Q: The target is a chagasin domain-containing protein (proteinase inhibitor family I42) from Amycolatopsis, possibly just one domain of it, and the binder is a nanobody.

Target: MRVITLEADGAAADVAPGERLELRLPENAGTGYQWVLDGPEPPLRVVEETLHPVADRAGGTGEHRFVLHADAPGETTLVARHARPWAPESELRRFRLTVRVR

Starting nanobody: AVQLQASGGGFVQPGGSLRLSCAASGFTLSRYFMGWFRQAPGKEREFVSAINWNIGYAYYADSVKGRFTISRDNSKNTVYLQMNSLRAEDTATYYCAAFNLRRTSSSEPYDYWGQGTQVTVSS

This is the structural model for those sequences.
Amino acid sequence: MRVITLEADGAAADVAPGERLELRLPENAGTGYQWVLDGPEPPLRVVEETLHPVADRAGGTGEHRFVLHADAPGETTLVARHARPWAPESELRRFRLTVRVR
Amino acid sequence: AVQLQASGGGFVQPGGSLRLSCAASGFTLSRYFMGWFRQAPGKEREFVSAINWNIGYAYYADSVKGRFTISRDNSKNTVYLQMNSLRAEDTATYYCAAFNLRRTSSSEPYDYWGQGTQVTVSS
């Protein structure tokens, strides 16, 4: 499984069919902000989604994790937006990754 | 087709309680941020409470924390809003809404809204 963080924004990743990616994105729990995914389109699919409140400490930033599975060869762009779902103009951050499944 | 059906509104005295219900149909709810918004006359619609369905994490506006509780029933595809210690400023039309957190097609809507249910808190 390959771990992808926000520092990979704008980059590309190469994976094999049957391989998994874990996308780990910072999230401010309790504010209504969510990481909203556009897609992913085939050959990627989300197989698991979890919220990890890394800081149970006051004022800490949690981590939103997506596990994606590469079903078949292909290429797609994974886009995520950190926004309040009811207010798209509230977007704080955007993440983009080109995923190549060879 | 996707439908959200809100119910449970009414008239109540200050300090009273109401429970709102929102039944969903036509959804795979695991991809949704679902909950309640309200709009008083002449004001913008505001967030009240919601739950990320898959994760089970509940969110509250500061103005309702400690007084309102959101919950879900997976078997009935329903969210509930238990509203306690109601105040005059809670008077509004309450809307159930669902927001797609993982769109699988560019033609898929970002949001769905139910019809409102009126909550009036008055002596």

With residues numbered sequentially along each chain, not by an antibody scheme, how does this design sit?

A: All structures and binding outcomes here are computed, with no affinity measurements behind them. The binder's F33 and F99 rest against the target loop at P85 and W86, and framework residues F37 and F47 also meet that tryptophan. In CDR2, N52 and Y59 hydrogen-bond to target Q34, while I55 and Y57 lie against target L51. In CDR3, the backbones of L101 and R103 pair with those of target L37 and G39, and R102 touches target L37 and V46 while forming a salt bridge with E49.

Q: Call the best design so far the reference. What does the binder substitution L101F do to it?

A: Predicted affinity is about the same, so the reference stands. The leucine touches target P85 and bonds to the L37 backbone; the phenylalanine lies on target V36 instead. Binder R103 loses its bond to target G39, but binder N54 gains one to target E49, so gains and losses may cancel.

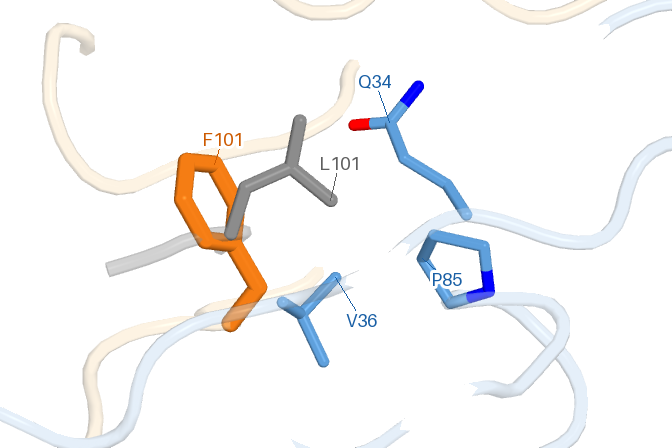
L101F beside target Q34, V36 and P85, with the old side chain gray, the new one orange and target residues blue. Each close-up shows one of several predicted models, with close polar atoms joined by dashes; some don't hold up in repeat predictions, and the text doesn't count them.

Q: And a larger ring, L101W?

A: Again predicted affinity holds level. The tryptophan spreads over target V36, R81, A83, P85 and P88, but the backbone bonds to target L37 and G39 disappear. Covering more surface brings no net benefit, and leucine stays.

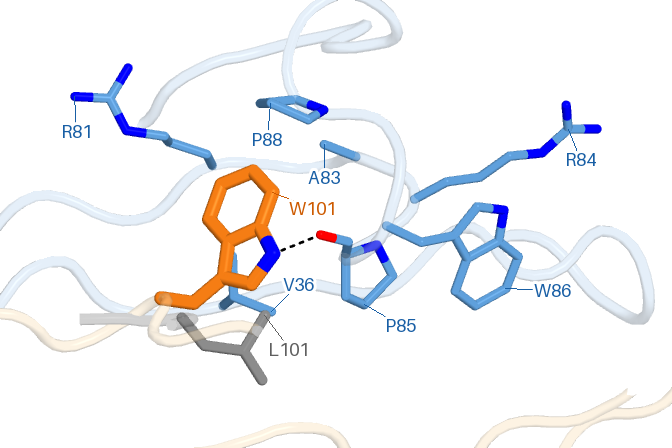
L101W among target V36, R81, P85 and P88, with the old binder laid onto the new pose.

Q: What about A58T in CDR2?

A: Predicted affinity rises, and this candidate becomes the reference. Neither alanine nor threonine has a steady contact with the target. Binder R103 gains a salt bridge to target D38, so the effect may be indirect.

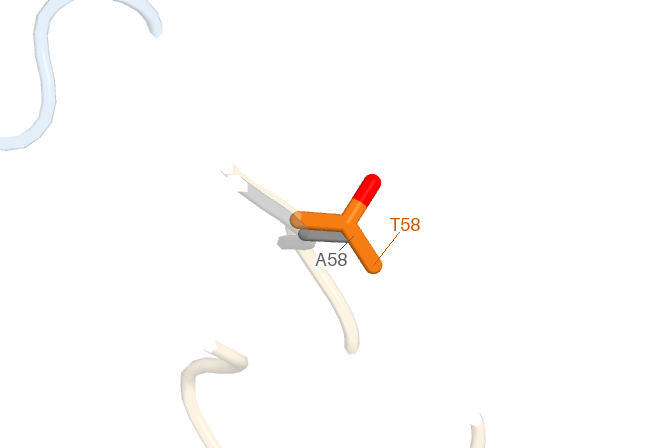
A58T, with the old binder laid onto the new pose and no target residue near enough to draw.

Q: How does L101I/R102P/R103H fare?

A: Its predicted affinity falls. This CDR3 stretch loses its backbone bonds to target L37 and G39 and its salt bridges to target E49 and D38. Proline restricts the backbone and could disturb the pairing, though no single substitution can be blamed.

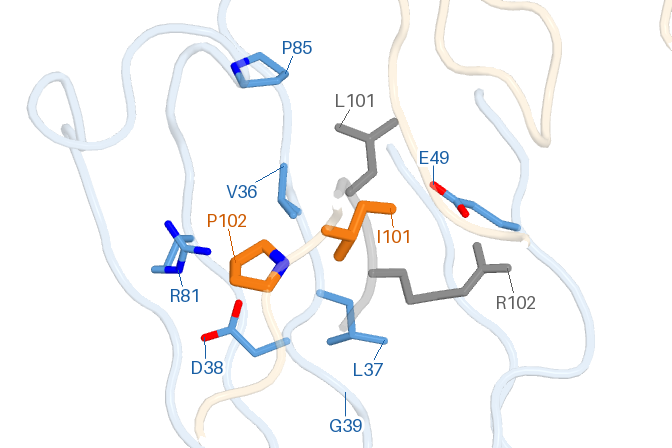
L101I and R102P near target V36, L37, D38, G39 and E49.

Q: What happens with F33N in CDR1?

A: It lowers predicted affinity. The ring's contacts with target Q34, P85 and W86 give way to a hydrogen bond to Q34. A polar amide probably suits the proline and tryptophan surface poorly.

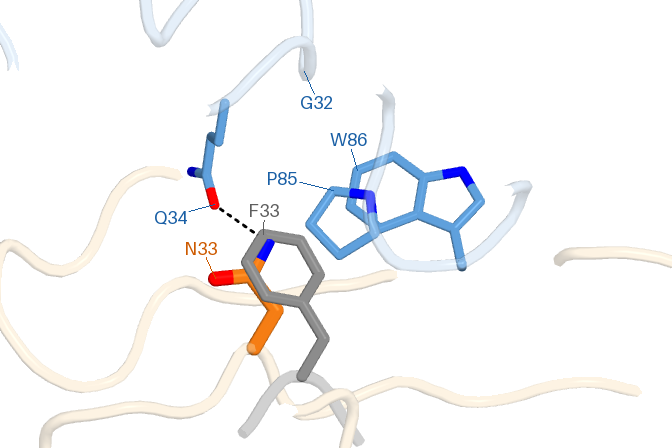
F33N beside target G32, Q34, P85 and W86.

Q: And Y57R in CDR2?

A: Predicted affinity falls sharply. In the reference, the tyrosine lies against target A29 and G30. A flexible, charged side chain may be a poor replacement for that flat ring, but the candidate cannot be placed reliably, so its contacts are unknown.

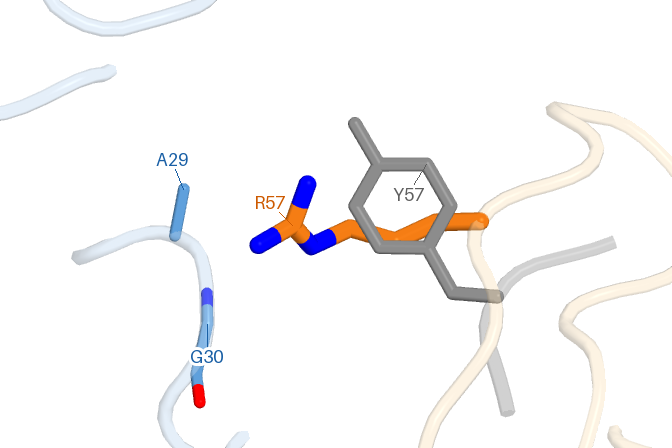
Y57R near target A29 and G30.

Q: What comes of F33L/N52R/R102I?

A: Predicted affinity rises, and all three join A58T in the reference. Binder L33 keeps the ring's contacts with target Q34, P85 and W86. Where binder N52 only grazes target Q34, the longer R52 hydrogen-bonds to it, touches target H64 and forms a salt bridge with E49. Binder I102 gives up the arginine's bridge to E49 and sits against nonpolar target L37, V46 and F66. This candidate alone cannot divide the credit.

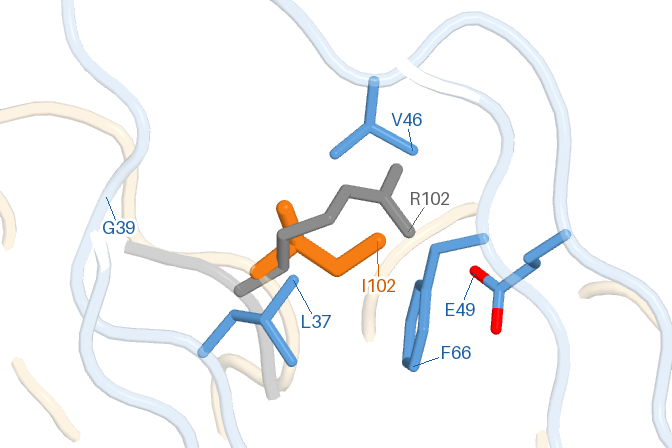
R102I among target L37, V46, E49 and F66.

Q: What does R31N in CDR1 do?

A: It raises predicted affinity and is carried forward. Neither residue holds a steady contact with the target, so the contacts leave this gain unexplained.

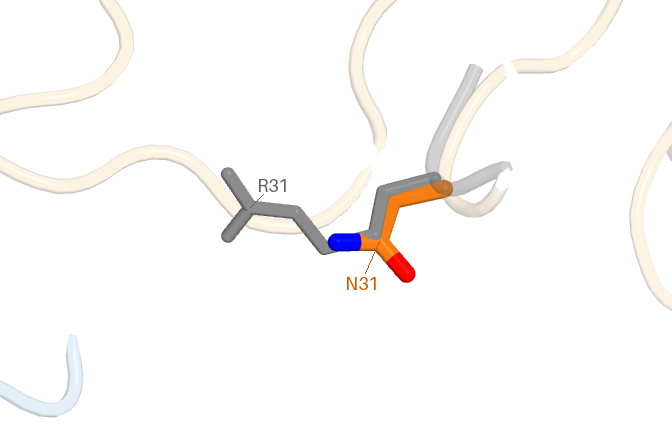
R31N, with no target residue near enough to draw.

Q: And Y57R/Y59I/F99D?

A: There is a steep fall in predicted affinity, with no dependable pose. The reference's Y57 lies on target L51 and P53, its Y59 on target G30 and G32, and its F99 on target P85 and W86. Removing all these rings plausibly costs too much packing.

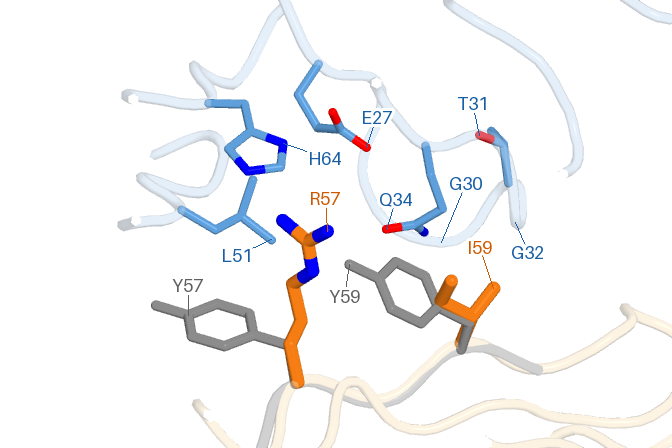
Y57R and Y59I near target G30, G32 and L51, with the candidate laid onto the earlier pose.

Q: How about R103M?

A: Predicted affinity falls. The arginine touches target V36 and lies near target R81, so removing its charge might seem helpful. Methionine keeps the backbone bonds to target L37 and G39, but the V36 contact goes, as does binder Y57's contact with target P53. Those losses may outweigh any relief from repulsion.

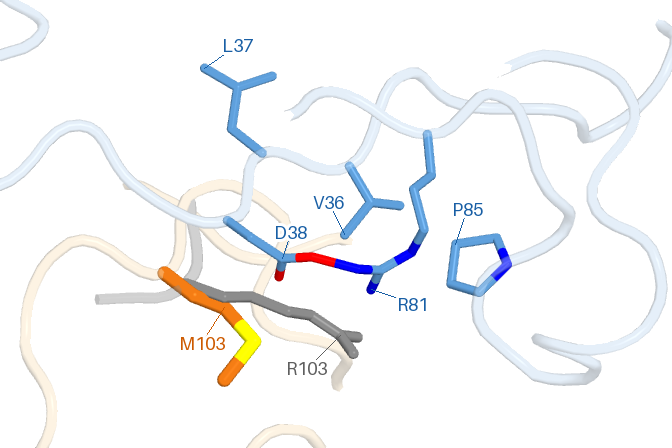
R103M beside target V36, L37, D38 and R81.

Q: What about L33A/R52N/D111S?

A: Predicted affinity hardly moves, and the reference is kept. Binder A33 and N52 only brush the target, the salt bridge to target E49 is gone, and S111 loses the aspartate's faint contact with target P85. Meanwhile binder N54 bonds to E49 and binder A50 meets target W86, perhaps compensating. In this combination, L33 and R52 are replaceable.

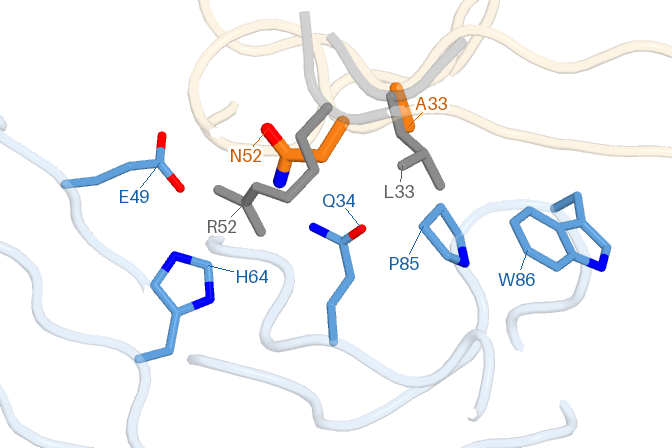
R52N and L33A near target Q34, E49, H64, P85 and W86.

Q: And F99I/I102M/R103E, all in CDR3?

A: Predicted affinity drops far below the reference. The substitutions alter the side chains resting on target P85, W86, V46 and V36. Losing the F99 ring may contribute, but without a trustworthy pose the effects cannot be traced.

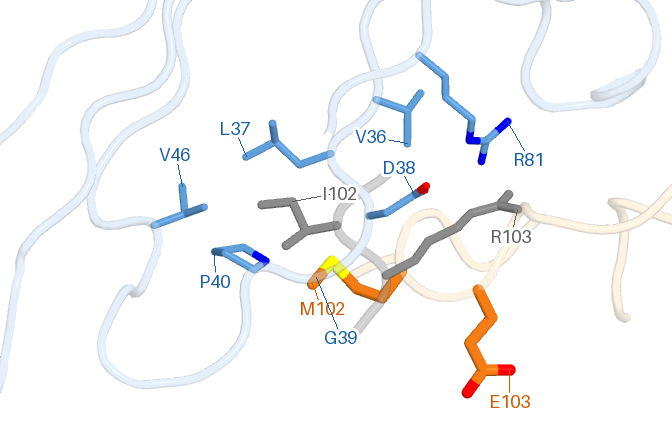
I102M and R103E near target V36, D38, V46 and R81.

Q: How does Y57M/F99H/S105Y do?

A: It too brings a large fall in predicted affinity, and its placement is uncertain. Besides changing the rings at binder positions 57 and 99, it puts a bulky tyrosine where a small serine hydrogen-bonds to target E41. Any of these could matter.

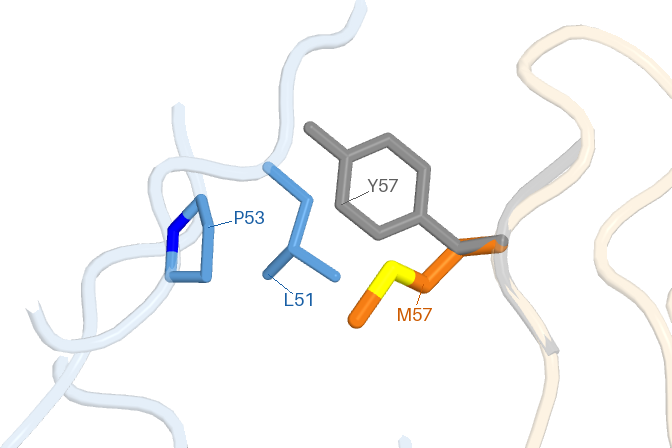
Y57M beside target L51 and P53, with the candidate laid onto the earlier pose.

Q: What of L33V/F99I/I102Y?

A: Predicted affinity falls steeply, and no reliable pose emerges. Smaller branched residues may fit poorly around target P85, or tyrosine may crowd the site at target V46. Both are inferences from the reference's contacts.

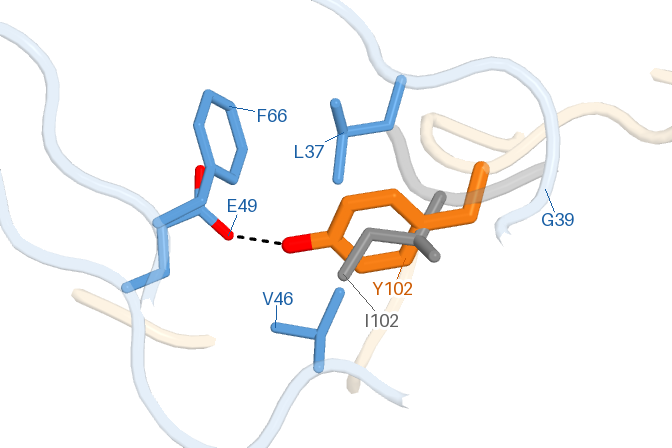
I102Y among target L37, V46, E49 and F66.

Q: And D111E in CDR3?

A: Predicted affinity is essentially unchanged, so aspartate stays. Either acid only skims target P85, and the extra length finds no new partner.

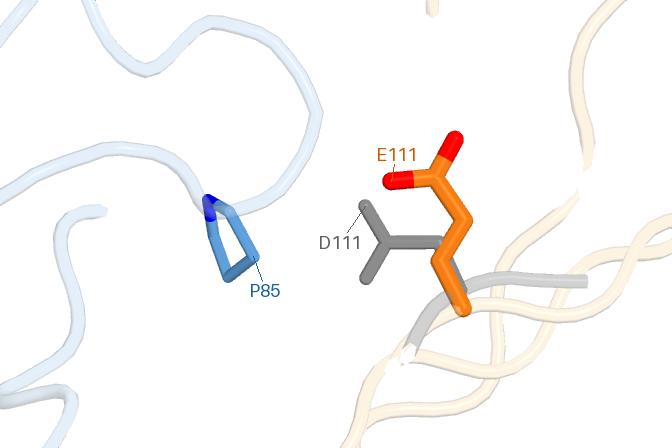
D111E beside target P85.

Q: What if I102R restores the starting arginine?

A: Predicted affinity falls a long way. Arginine forms a salt bridge with target E49 and touches F66, but isoleucine's contact with target V46 is lost, and binder L101 and R103 lose their backbone bonds to target L37. This isolates position 102 and suggests that a compact nonpolar side chain is worth more here than the salt bridge.

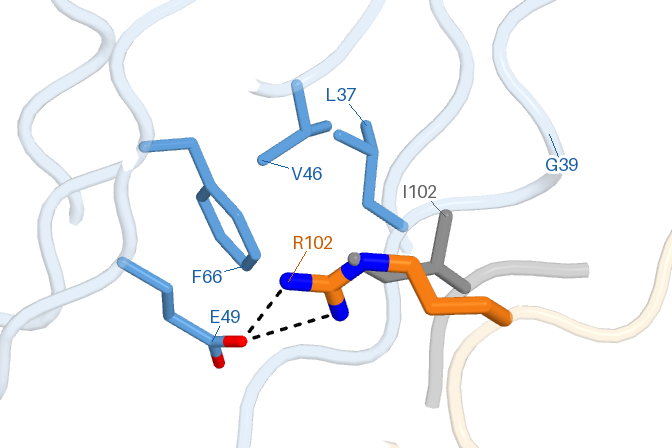
I102R among target L37, V46, E49 and F66.

Q: And that substitution within R52N/N100R/I102R?

A: The fall in predicted affinity is again large. Binder N52 keeps a bond to target Q34, the bridge to target E49 passes to binder R102, and binder R100 finds no steady partner. Although R102 now reaches target L37, V46 and F66, binder L33 and L101 lose contact with target Q34. Freeing E49 from R52 apparently does not rescue arginine at 102, though N100R clouds the comparison.

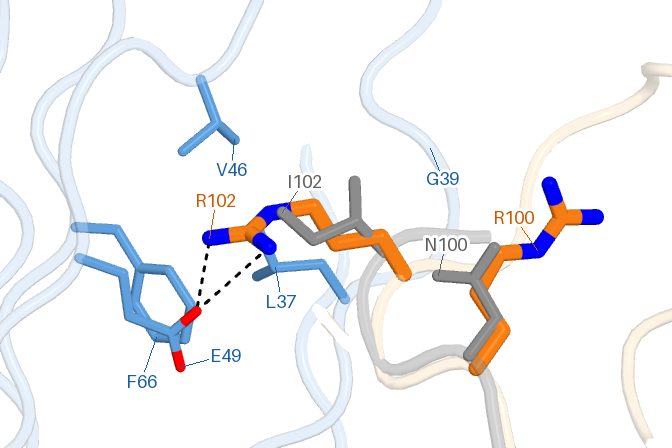
I102R and N100R with target L37, V46, E49 and F66.

Q: What does F99N do alone?

A: It cuts predicted affinity sharply, leaving no pose to trust. A small polar amide replaces the ring lying on target P85 and W86. That packing seems important, consistent with the other candidates that replace F99.

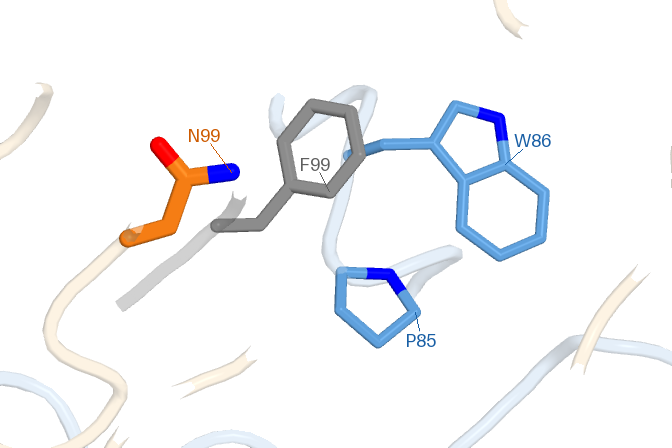
F99N beside target P85 and W86.

Q: And R103N?

A: Predicted affinity falls. Like methionine, asparagine keeps the backbone bonds to target L37 and G39 but loses target V36, while binder Y57 leaves target P53. New CDR2 contacts with target H64 and E49 do not make up the difference. The arginine side chain apparently adds something beyond backbone pairing.

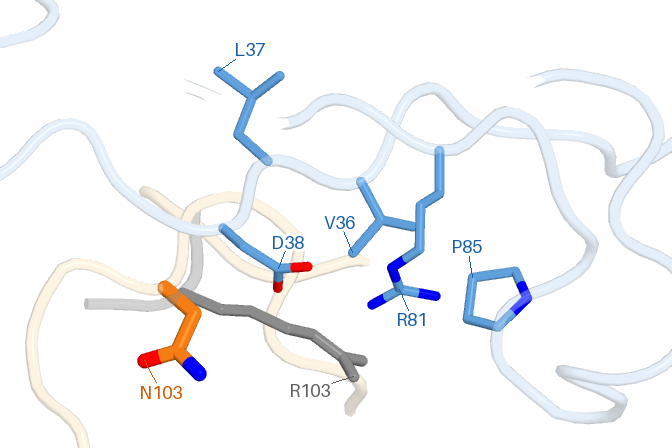
R103N beside target V36, L37, D38 and R81.

Q: Which design comes out best overall?

A: The one carrying R31N/F33L/N52R/A58T/R102I. Its predicted affinity is far above the starting design's, and its interface is modelled with confidence.

Final nanobody: AVQLQASGGGFVQPGGSLRLSCAASGFTLSNYLMGWFRQAPGKEREFVSAIRWNIGYTYYADSVKGRFTISRDNSKNTVYLQMNSLRAEDTATYYCAAFNLIRTSSSEPYDYWGQGTQVTVSS

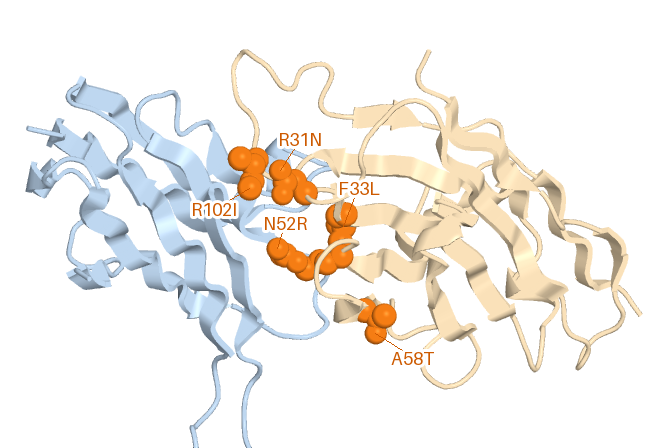
The final complex, with the target pale blue, the binder pale orange and side chains that differ from the start as orange spheres.

Q: What does this target want from a binder?

A: The predictions favor aromatic packing around target P85 and W86, with binder F99 on both and framework F37 and F47 on the tryptophan, plus a nonpolar residue at binder position 33. In CDR3, they favor L101 and R103 pairing with the target backbone at L37 and G39, isoleucine at 102 against target V46, and arginine at 103 against target V36.

In CDR2, the favored design lays Y57 on target L51 and P53 and Y59 on target G30 and G32. Its R52 engages target Q34, E49 and H64 but appears replaceable. Binder N31 and T58 raise predicted affinity without steady contacts.

The predictions argue against replacing binder F99, putting arginine at 57 or 102, placing asparagine at 33, or swapping out R103 merely because a like charge is nearby.